Scientist: The target is a bacterial DUF4404 domain-containing protein, possibly just one domain of it, and the binder is an 80-residue helical miniprotein.

The target sequence is: MIQDRLDKIEDKLKQSNTIKDNDKAELLNLVKTLRKEIADLSRTHHEQAESVAGFAELSAHEATRSEKSLELFNLSIEGLTSSVQGFEVSHPRLVELINTFCTMLARLGI

The starting binder is: SALKELVALLAEILENEEKAKEIAEKVEEVVASSNLEKEVKIKILYFAAMIRQGEDDLDDPYDFGRELLKQAKKEVKASQ

In silico complex, binder last:
Amino acid sequence: MIQDRLDKIEDKLKQSNTIKDNDKAELLNLVKTLRKEIADLSRTHHEQAESVAGFAELSAHEATRSEKSLELFNLSIEGLTSSVQGFEVSHPRLVELINTFCTMLARLGI
Amino acid sequence: SALKELVALLAEILENEEKAKEIAEKVEEVVASSNLEKEVKIKILYFAAMIRQGEDDLDDPYDFGRELLKQAKKEVKASQ
Repeated sequence: MIQDRLDKIEDKLKQSNTIKDNDKAELLNLVKTLRKEIADLSRTHHEQAESVAGFAELSAHEATRSEKSLELFNLSIEGLTSSVQGFEVSHPRLVELINTFCTMLARLGI
Repeated sequence: SALKELVALLAEILENEEKAKEIAEKVEEVVASSNLEKEVKIKILYFAAMIRQGEDDLDDPYDFGRELLKQAKKEVKASQ
């Protein structure tokens, strides 16, 4: 379920001991906005919205794992950015939020 | 077809832990020659890499693999 995946992302971010407080707060606020934009996408493109949420969950997991894997993280980010390709005109805010989310996850030391 | 072959290989990974790493390497080769949608390829490559690395950090890699297999089977039906 899309909302369950977003809940897991928030839990991973909240439970992380390695994320600086400023970055954690910013990421959590970004996830709140992503909920709205992904829910909006799901009204007309349900399977795509599930793909976006699924890759977002994988990316957050890989960015917060204790033993980091550059290969798995890069694949998860590639999947996430690919999942919003083609929506730049119809859902520009979602695409912008996903790009910001990917950039912030990359800053977590991968 | 490459897609049907991938479905069989993914199912075998889920059923045969002893050979899962070997099969994951074969999956990566078959994906490279496939014309699957990019997102599907990336999910399969992510799963294969996770298995190849002996990854145990996900809560339940078998649930991820089962959902991936469902998606791959759906793509096979859509291509028929």

Where do they meet?

Colleague: On a mostly helical face of the target, where hydrophobic Phe55, Leu58, Leu72 and Leu75 lie among polar residues such as Gln48, Ser51, Glu62 and Glu71, with Arg65 on a loop. The binder docks mainly through its third helix and the following loop. All structures and binding outcomes here are computational estimates, with no measurement behind them.

Scientist: Each mutant is compared with the parent sequence, meaning the best binder so far. What happens when binder Glu39 goes to Phe?

Colleague: That is predicted to diminish binding. On the third helix, Glu39 hydrogen-bonds to target Gln48 and the backbone of Ser83. Phe rests against target Ser51, Phe55, Ser82 and Ser83 but makes neither bond, and a bulky ring may suit this serine-rich patch poorly.

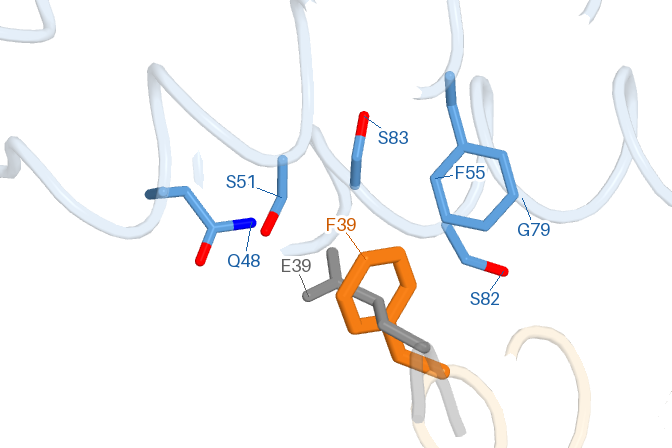
Binder Glu39 to Phe, with the old side chain gray, the new one orange, and target residues including Gln48, Phe55 and Ser83 blue. Here and below, any dashes link polar atoms that lie close in one sampled model; only those that persist from model to model count as bonds in the text.

Scientist: What about Ile42 to Glu, Lys43 to Met, Arg52 to Ala and Glu67 to Pro?

Colleague: Together they are predicted to diminish binding sharply, and no reliable docking emerges. In the parent sequence, Ile42 and Lys43 lie against target Phe55, and Arg52 pairs with target Glu71. An acid beside target Glu78, a lost salt bridge or a proline in the binder's fourth helix could each contribute.

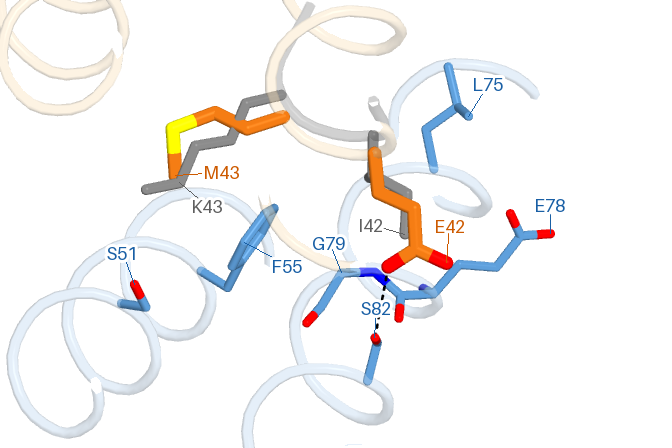
Binder Ile42 to Glu and Lys43 to Met, with target Phe55, Leu75 and Glu78.

Scientist: And Glu39 to Asp, Met50 to Gln, Asp57 to Ser and Phe64 to Ile?

Colleague: This set is predicted to diminish binding greatly. The binder docks differently, with Gln50 hydrogen-bonding to target Arg5. Positions 39 and 64 lose their steady contacts, and position 57 loses its salt bridge to target Arg65. No single change can be blamed.

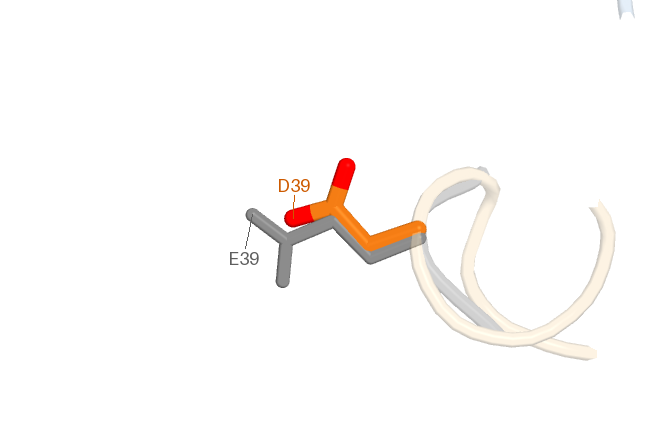
Binder Glu39 to Asp, with the old binder laid onto the new pose and no target residue near enough to draw.

Scientist: What does Ile42 to Leu do alone?

Colleague: Predicted binding stays about level. Leu keeps the contacts with target Glu78 and Gly79 and drops the one with Phe55, suggesting some freedom in hydrophobic shape here. The parent sequence keeps Ile.

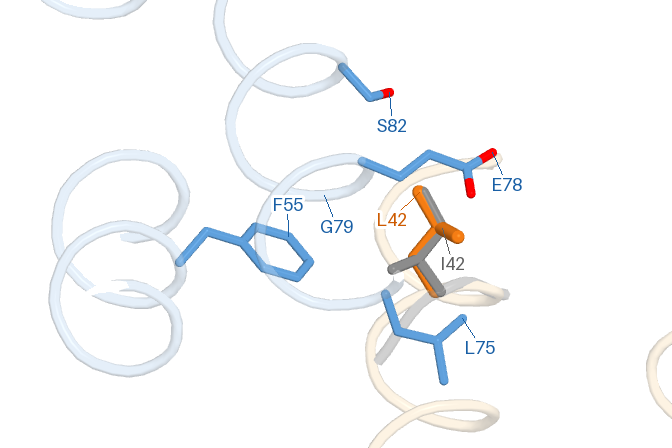
Binder Ile42 to Leu beside target Phe55, Glu78 and Gly79.

Scientist: Suppose we combine Ala49 to Thr, Gln53 to Val, Glu55 to Gln and Leu58 to Ile.

Colleague: Binding is predicted to be much the same, so none is kept. Thr49 adds packing on target Leu72 and Leu75, while Val53 gives up hydrogen bonds to target Ser69 and Glu71. In the binder's loop, Gln55 holds target Arg65 by a hydrogen bond instead of a salt bridge, and Ile58 loses touch with target His61. Gains and losses may cancel.

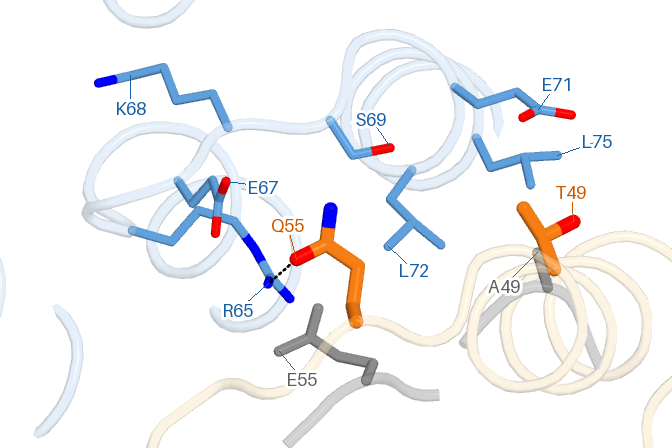
Binder Ala49 to Thr and Glu55 to Gln, with target Arg65, Glu71, Leu72 and Leu75.

Scientist: How does Lys43 to Tyr fare?

Colleague: It is predicted to diminish binding. Lys43, on the third helix, leans on target Phe55, and Tyr reaches target Leu58 as well. The extra contact doesn't explain the loss, though the ring may crowd the interface.

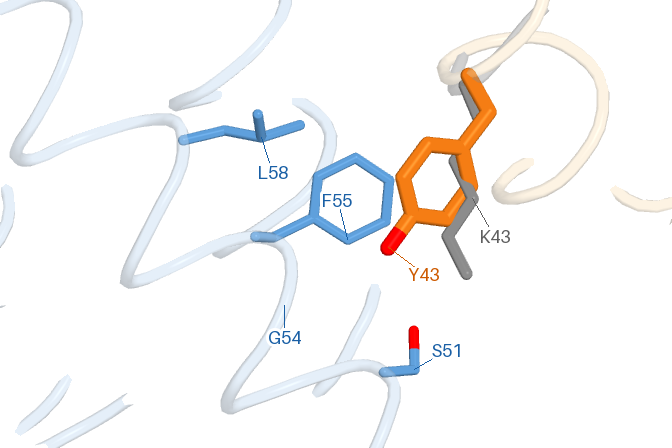
Binder Lys43 to Tyr near target Ser51, Gly54, Phe55 and Leu58.

Scientist: And Lys43 to Gly?

Colleague: Gly is predicted to boost binding, and it enters the parent sequence. It only grazes target Phe55, but binder Ile42 now reaches target Leu75 and binder Met50 reaches target Leu72, while binder Glu39 loses some packing. Glycine usually destabilizes a helix, so alongside the Tyr result I infer that less bulk here lets the helix settle better on the target.

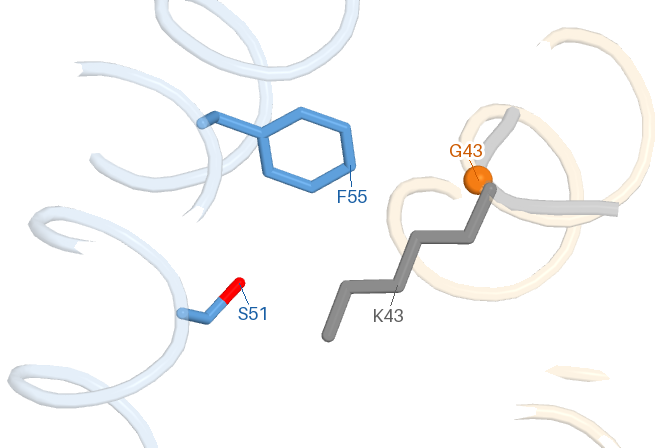
Binder Lys43 to Gly near target Ser51 and Phe55.

Scientist: From there, what about Glu28 to Val, Ile42 to Val, Gln53 to His and Asp57 to Trp?

Colleague: The combination is predicted to diminish binding. Val28 removes a negative charge near target Glu71, and Val42 keeps the same neighbors as Ile. However, His53 loses the hydrogen bond to target Ser69, and Trp57 loses the salt bridge to target Arg65. Those polar losses may outweigh any relief from repulsion.

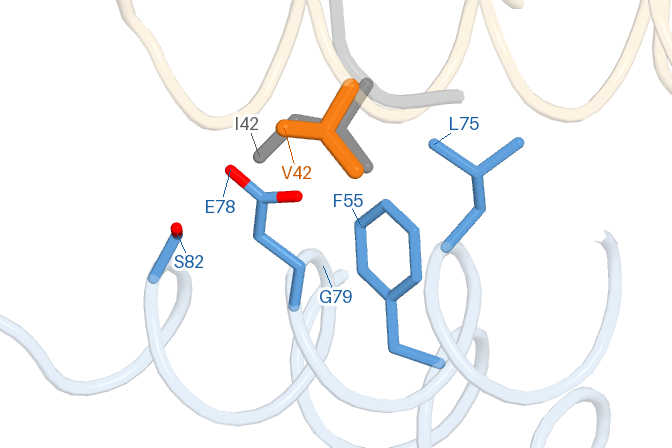
Binder Ile42 to Val with target Leu75, Glu78 and Gly79.

Scientist: What comes of Lys38 to Gln, Glu39 to Leu, Tyr46 to Ser and Asp57 to Asn?

Colleague: They are predicted to diminish binding severely. Tyr46, midway along the third helix, nestles among target Leu58, Leu72 and Leu75 and hydrogen-bonds to target Glu62, whereas Ser hardly reaches those leucines. That gap is a plausible cause, but Leu39 also forfeits the bond to target Gln48, and Asn57 the charge pairing with target Arg65.

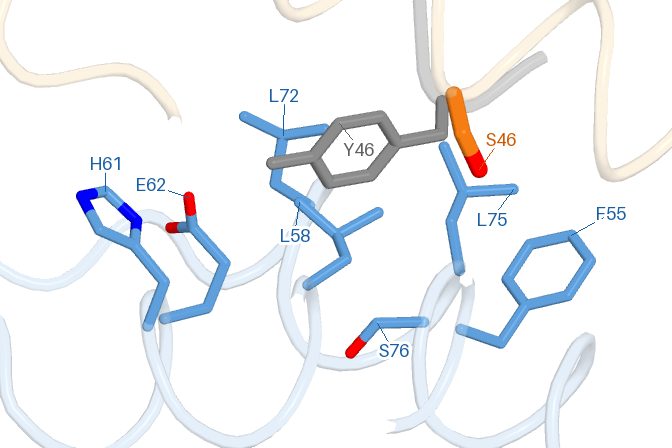
Binder Tyr46 to Ser among target Leu58, Glu62, Leu72 and Leu75.

Scientist: Take Tyr46 to Arg, Gln53 to Met, Asp57 to Asn and Phe64 to Ile.

Colleague: These are predicted to diminish binding steeply, leaving the binder's placement too uncertain to describe. The mutant removes both aromatic rings that cover target Leu58, along with polar partners of target Ser69, Glu71 and Arg65, so several anchors probably go at once.

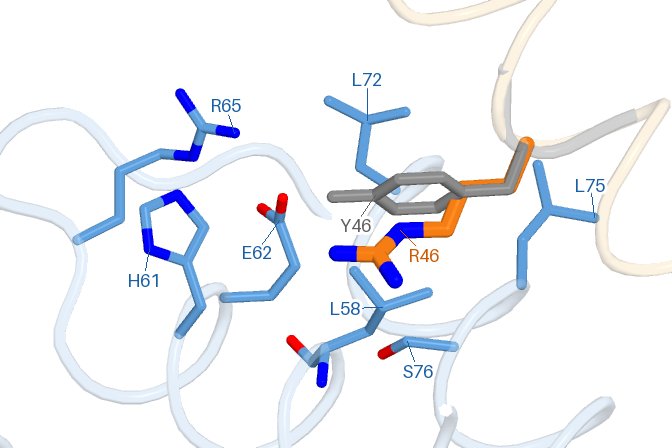
Binder Tyr46 to Arg, with the mutant laid onto the earlier pose near target Leu58, Glu62, Arg65 and Leu72.

Scientist: How about Lys38 to Pro, Ile42 to Phe, Leu45 to Lys and Gln71 to Lys?

Colleague: This group is predicted to boost binding, and all four carry forward. Pro38 only brushes target Ser82, where Lys rested. Phe42 lies on target Glu78, without Ile's contacts to Leu75 and Gly79, while Lys45 meets target Leu75 more fully than Leu did. Binder Lys71 just reaches target Ser51, and binder Glu39 gains a hydrogen bond to that serine plus packing on target Phe55 and Ser82. The helix may be better seated, but the credit can't be divided.

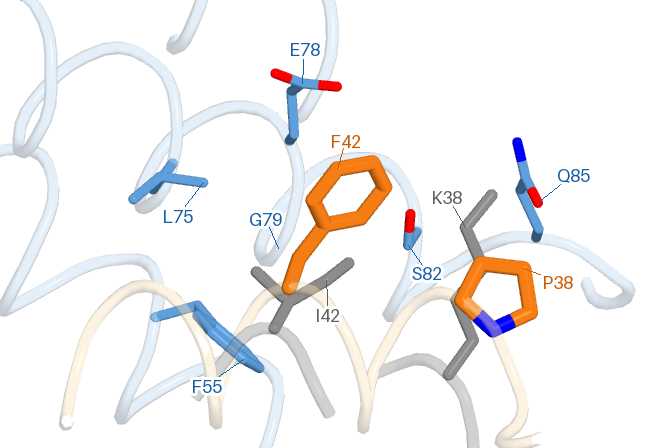
Binder Ile42 to Phe and Lys38 to Pro, with target Leu75, Glu78 and Ser82.

Scientist: And Glu39 to Asp, Met50 to Ala, Glu55 to Ala and Asp56 to Leu?

Colleague: They are predicted to boost binding, making this the new parent sequence. Asp39 keeps the hydrogen bonds to target Gln48 and Ser51, and Ala50 sits against target Leu72, which Met only skimmed. Ala55 trades a salt bridge with target Arg65 for a backbone hydrogen bond, and position 56 still has no steady contact. Shedding two acids near an acidic surface might help, though the contacts give no clear cause. Asp39 also appeared in the mutant that docked differently, so a group's result is no verdict on each member.

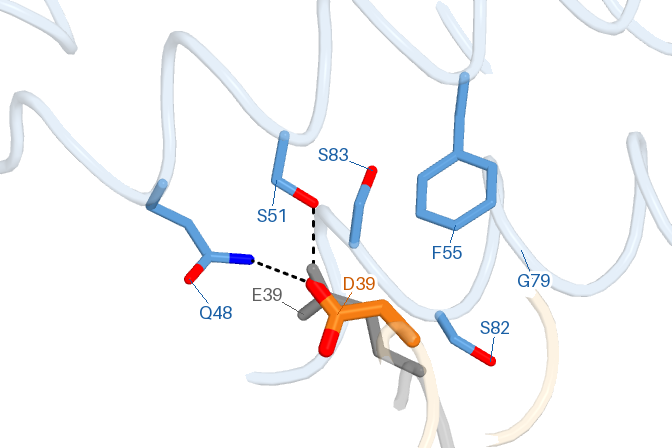
Binder Glu39 to Asp beside target Gln48, Ser51 and Phe55.

Scientist: What follows from Asp39 to Val, Phe42 to Tyr, Ala55 to Trp and Leu58 to His?

Colleague: That set is predicted to diminish binding by a wide margin. Val39 keeps its packing but cannot hydrogen-bond to target Gln48 or Ser51, and Tyr42 sits much as Phe did. Trp55 loses the backbone bond to target Arg65, and His58 lets go of target Leu58 and His61. Either end of the interface could be responsible.

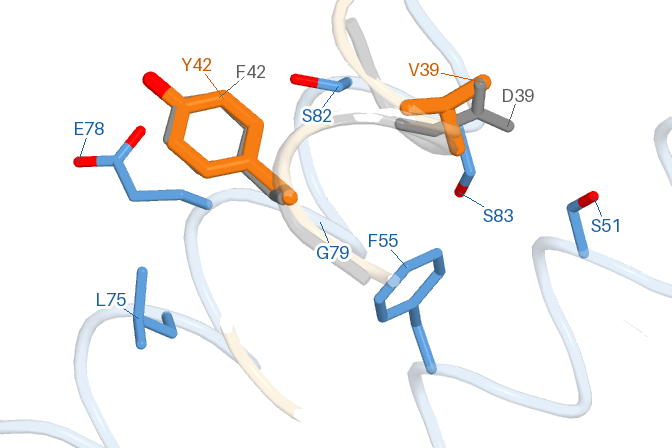
Binder Asp39 to Val and Phe42 to Tyr, with target Ser51, Phe55, Glu78 and Gly79.

Scientist: What about Asp39 to Ser by itself?

Colleague: Little change in binding is predicted, and Asp stays. Ser still touches target Phe55, Ser82 and Ser83 but lacks the bonds to Gln48 and Ser51. Those bonds therefore seem dispensable, at least when the residue is small and polar.

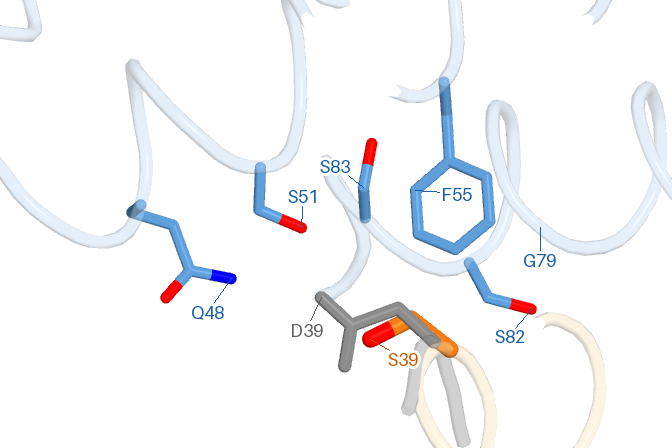
Binder Asp39 to Ser near target Gln48, Ser51, Ser82 and Ser83.

Scientist: And Tyr46 to Lys?

Colleague: That alone is predicted to diminish binding dramatically. Lys forms a salt bridge with target Glu62 and still meets Leu72 and Leu75, but it loses target Leu58 and brings a positive charge near target Arg65. A charge pair apparently cannot replace a broad ring in this hydrophobic patch.

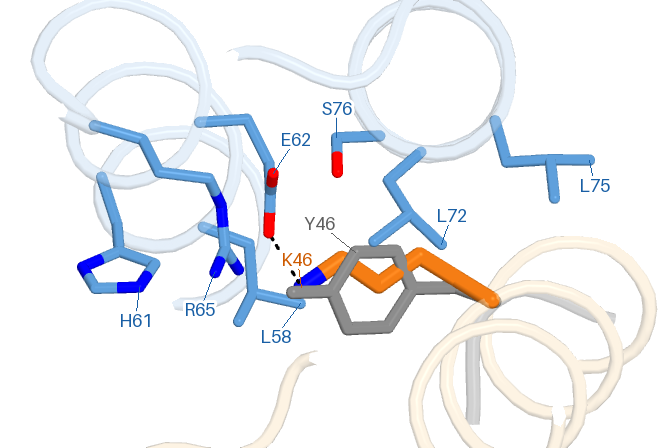
Binder Tyr46 to Lys among target Leu58, Glu62, Arg65 and Leu75.

Scientist: What if Ala55 goes back to Glu?

Colleague: Binding is predicted to hold roughly steady, so Ala remains. Glu keeps the backbone bond to target Arg65 and restores the salt bridge, while binder Gln53 slips off target Leu72. A salt bridge on a loop may add little because water competes for both charges.

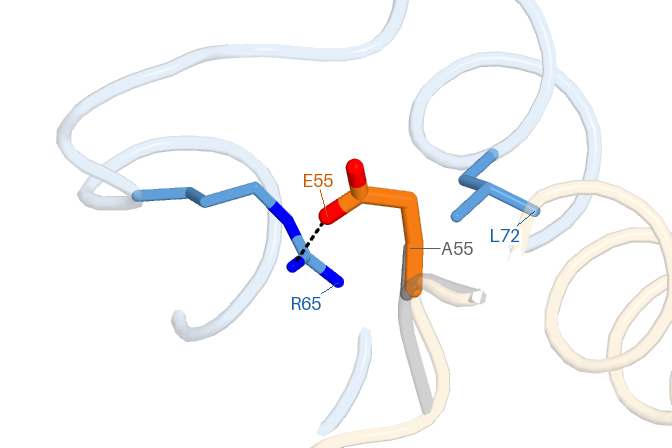
Binder Ala55 to Glu with target Arg65 and Leu72.

Scientist: How do Asp39 to Phe, Tyr46 to Phe, Gln53 to Asn and Ala55 to Asp fare?

Colleague: They are predicted to diminish binding. Both new rings keep the packing but lose hydrogen bonds, to target Gln48 and Ser51 from position 39 and to target Glu62 from position 46. The shorter Asn53 no longer bonds to target Ser69 or Glu71. Asp55 gains a salt bridge with target Arg65, seemingly too little to compensate.

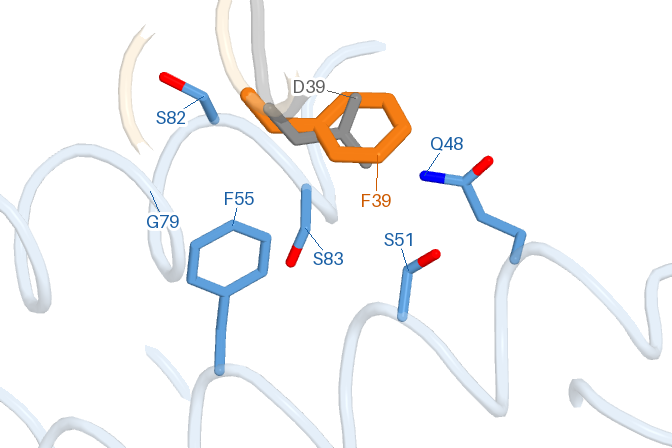
Binder Asp39 to Phe beside target Gln48, Ser51, Phe55 and Ser83.

Scientist: Which design is best overall?

Colleague: The one carrying Pro38, Asp39, Phe42, Gly43, Lys45, Ala50, Ala55, Leu56 and Lys71. Together these changes are predicted to boost binding greatly over the start, and the interface is modelled with confidence.

Its sequence is: SALKELVALLAEILENEEKAKEIAEKVEEVVASSNLEPDVKFGIKYFAAAIRQGALDLDDPYDFGRELLKKAKKEVKASQ

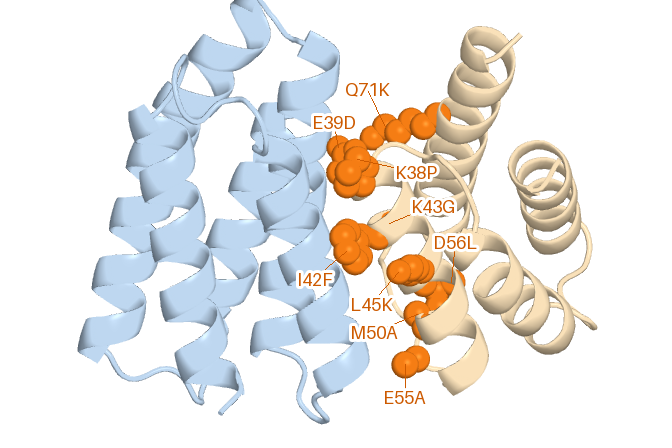
The whole final complex, with the target pale blue, the binder pale orange, and side chains that differ from the start as orange spheres.

Scientist: So what does this target want from a binder?

Colleague: The predictions favor a close-fitting third helix with Tyr46 set among target Leu58, Leu72 and Leu75 and bonded to Glu62. They prefer Gly at binder position 43, opposite target Phe55, a small polar residue such as Asp or Ser at 39, and a hydrophobic side chain at 42.

Around that core, the favored designs keep binder Arg52 and Gln53 on target Glu71, binder Asp57 on target Arg65, and binder Leu58 and Phe64 over target Leu58, though these positions change only in groups. Binder position 55 accepts Ala or Glu. The predictions argue against bulky rings at 39 or 43, a small or positively charged residue at 46, and stripping several surrounding contacts at once.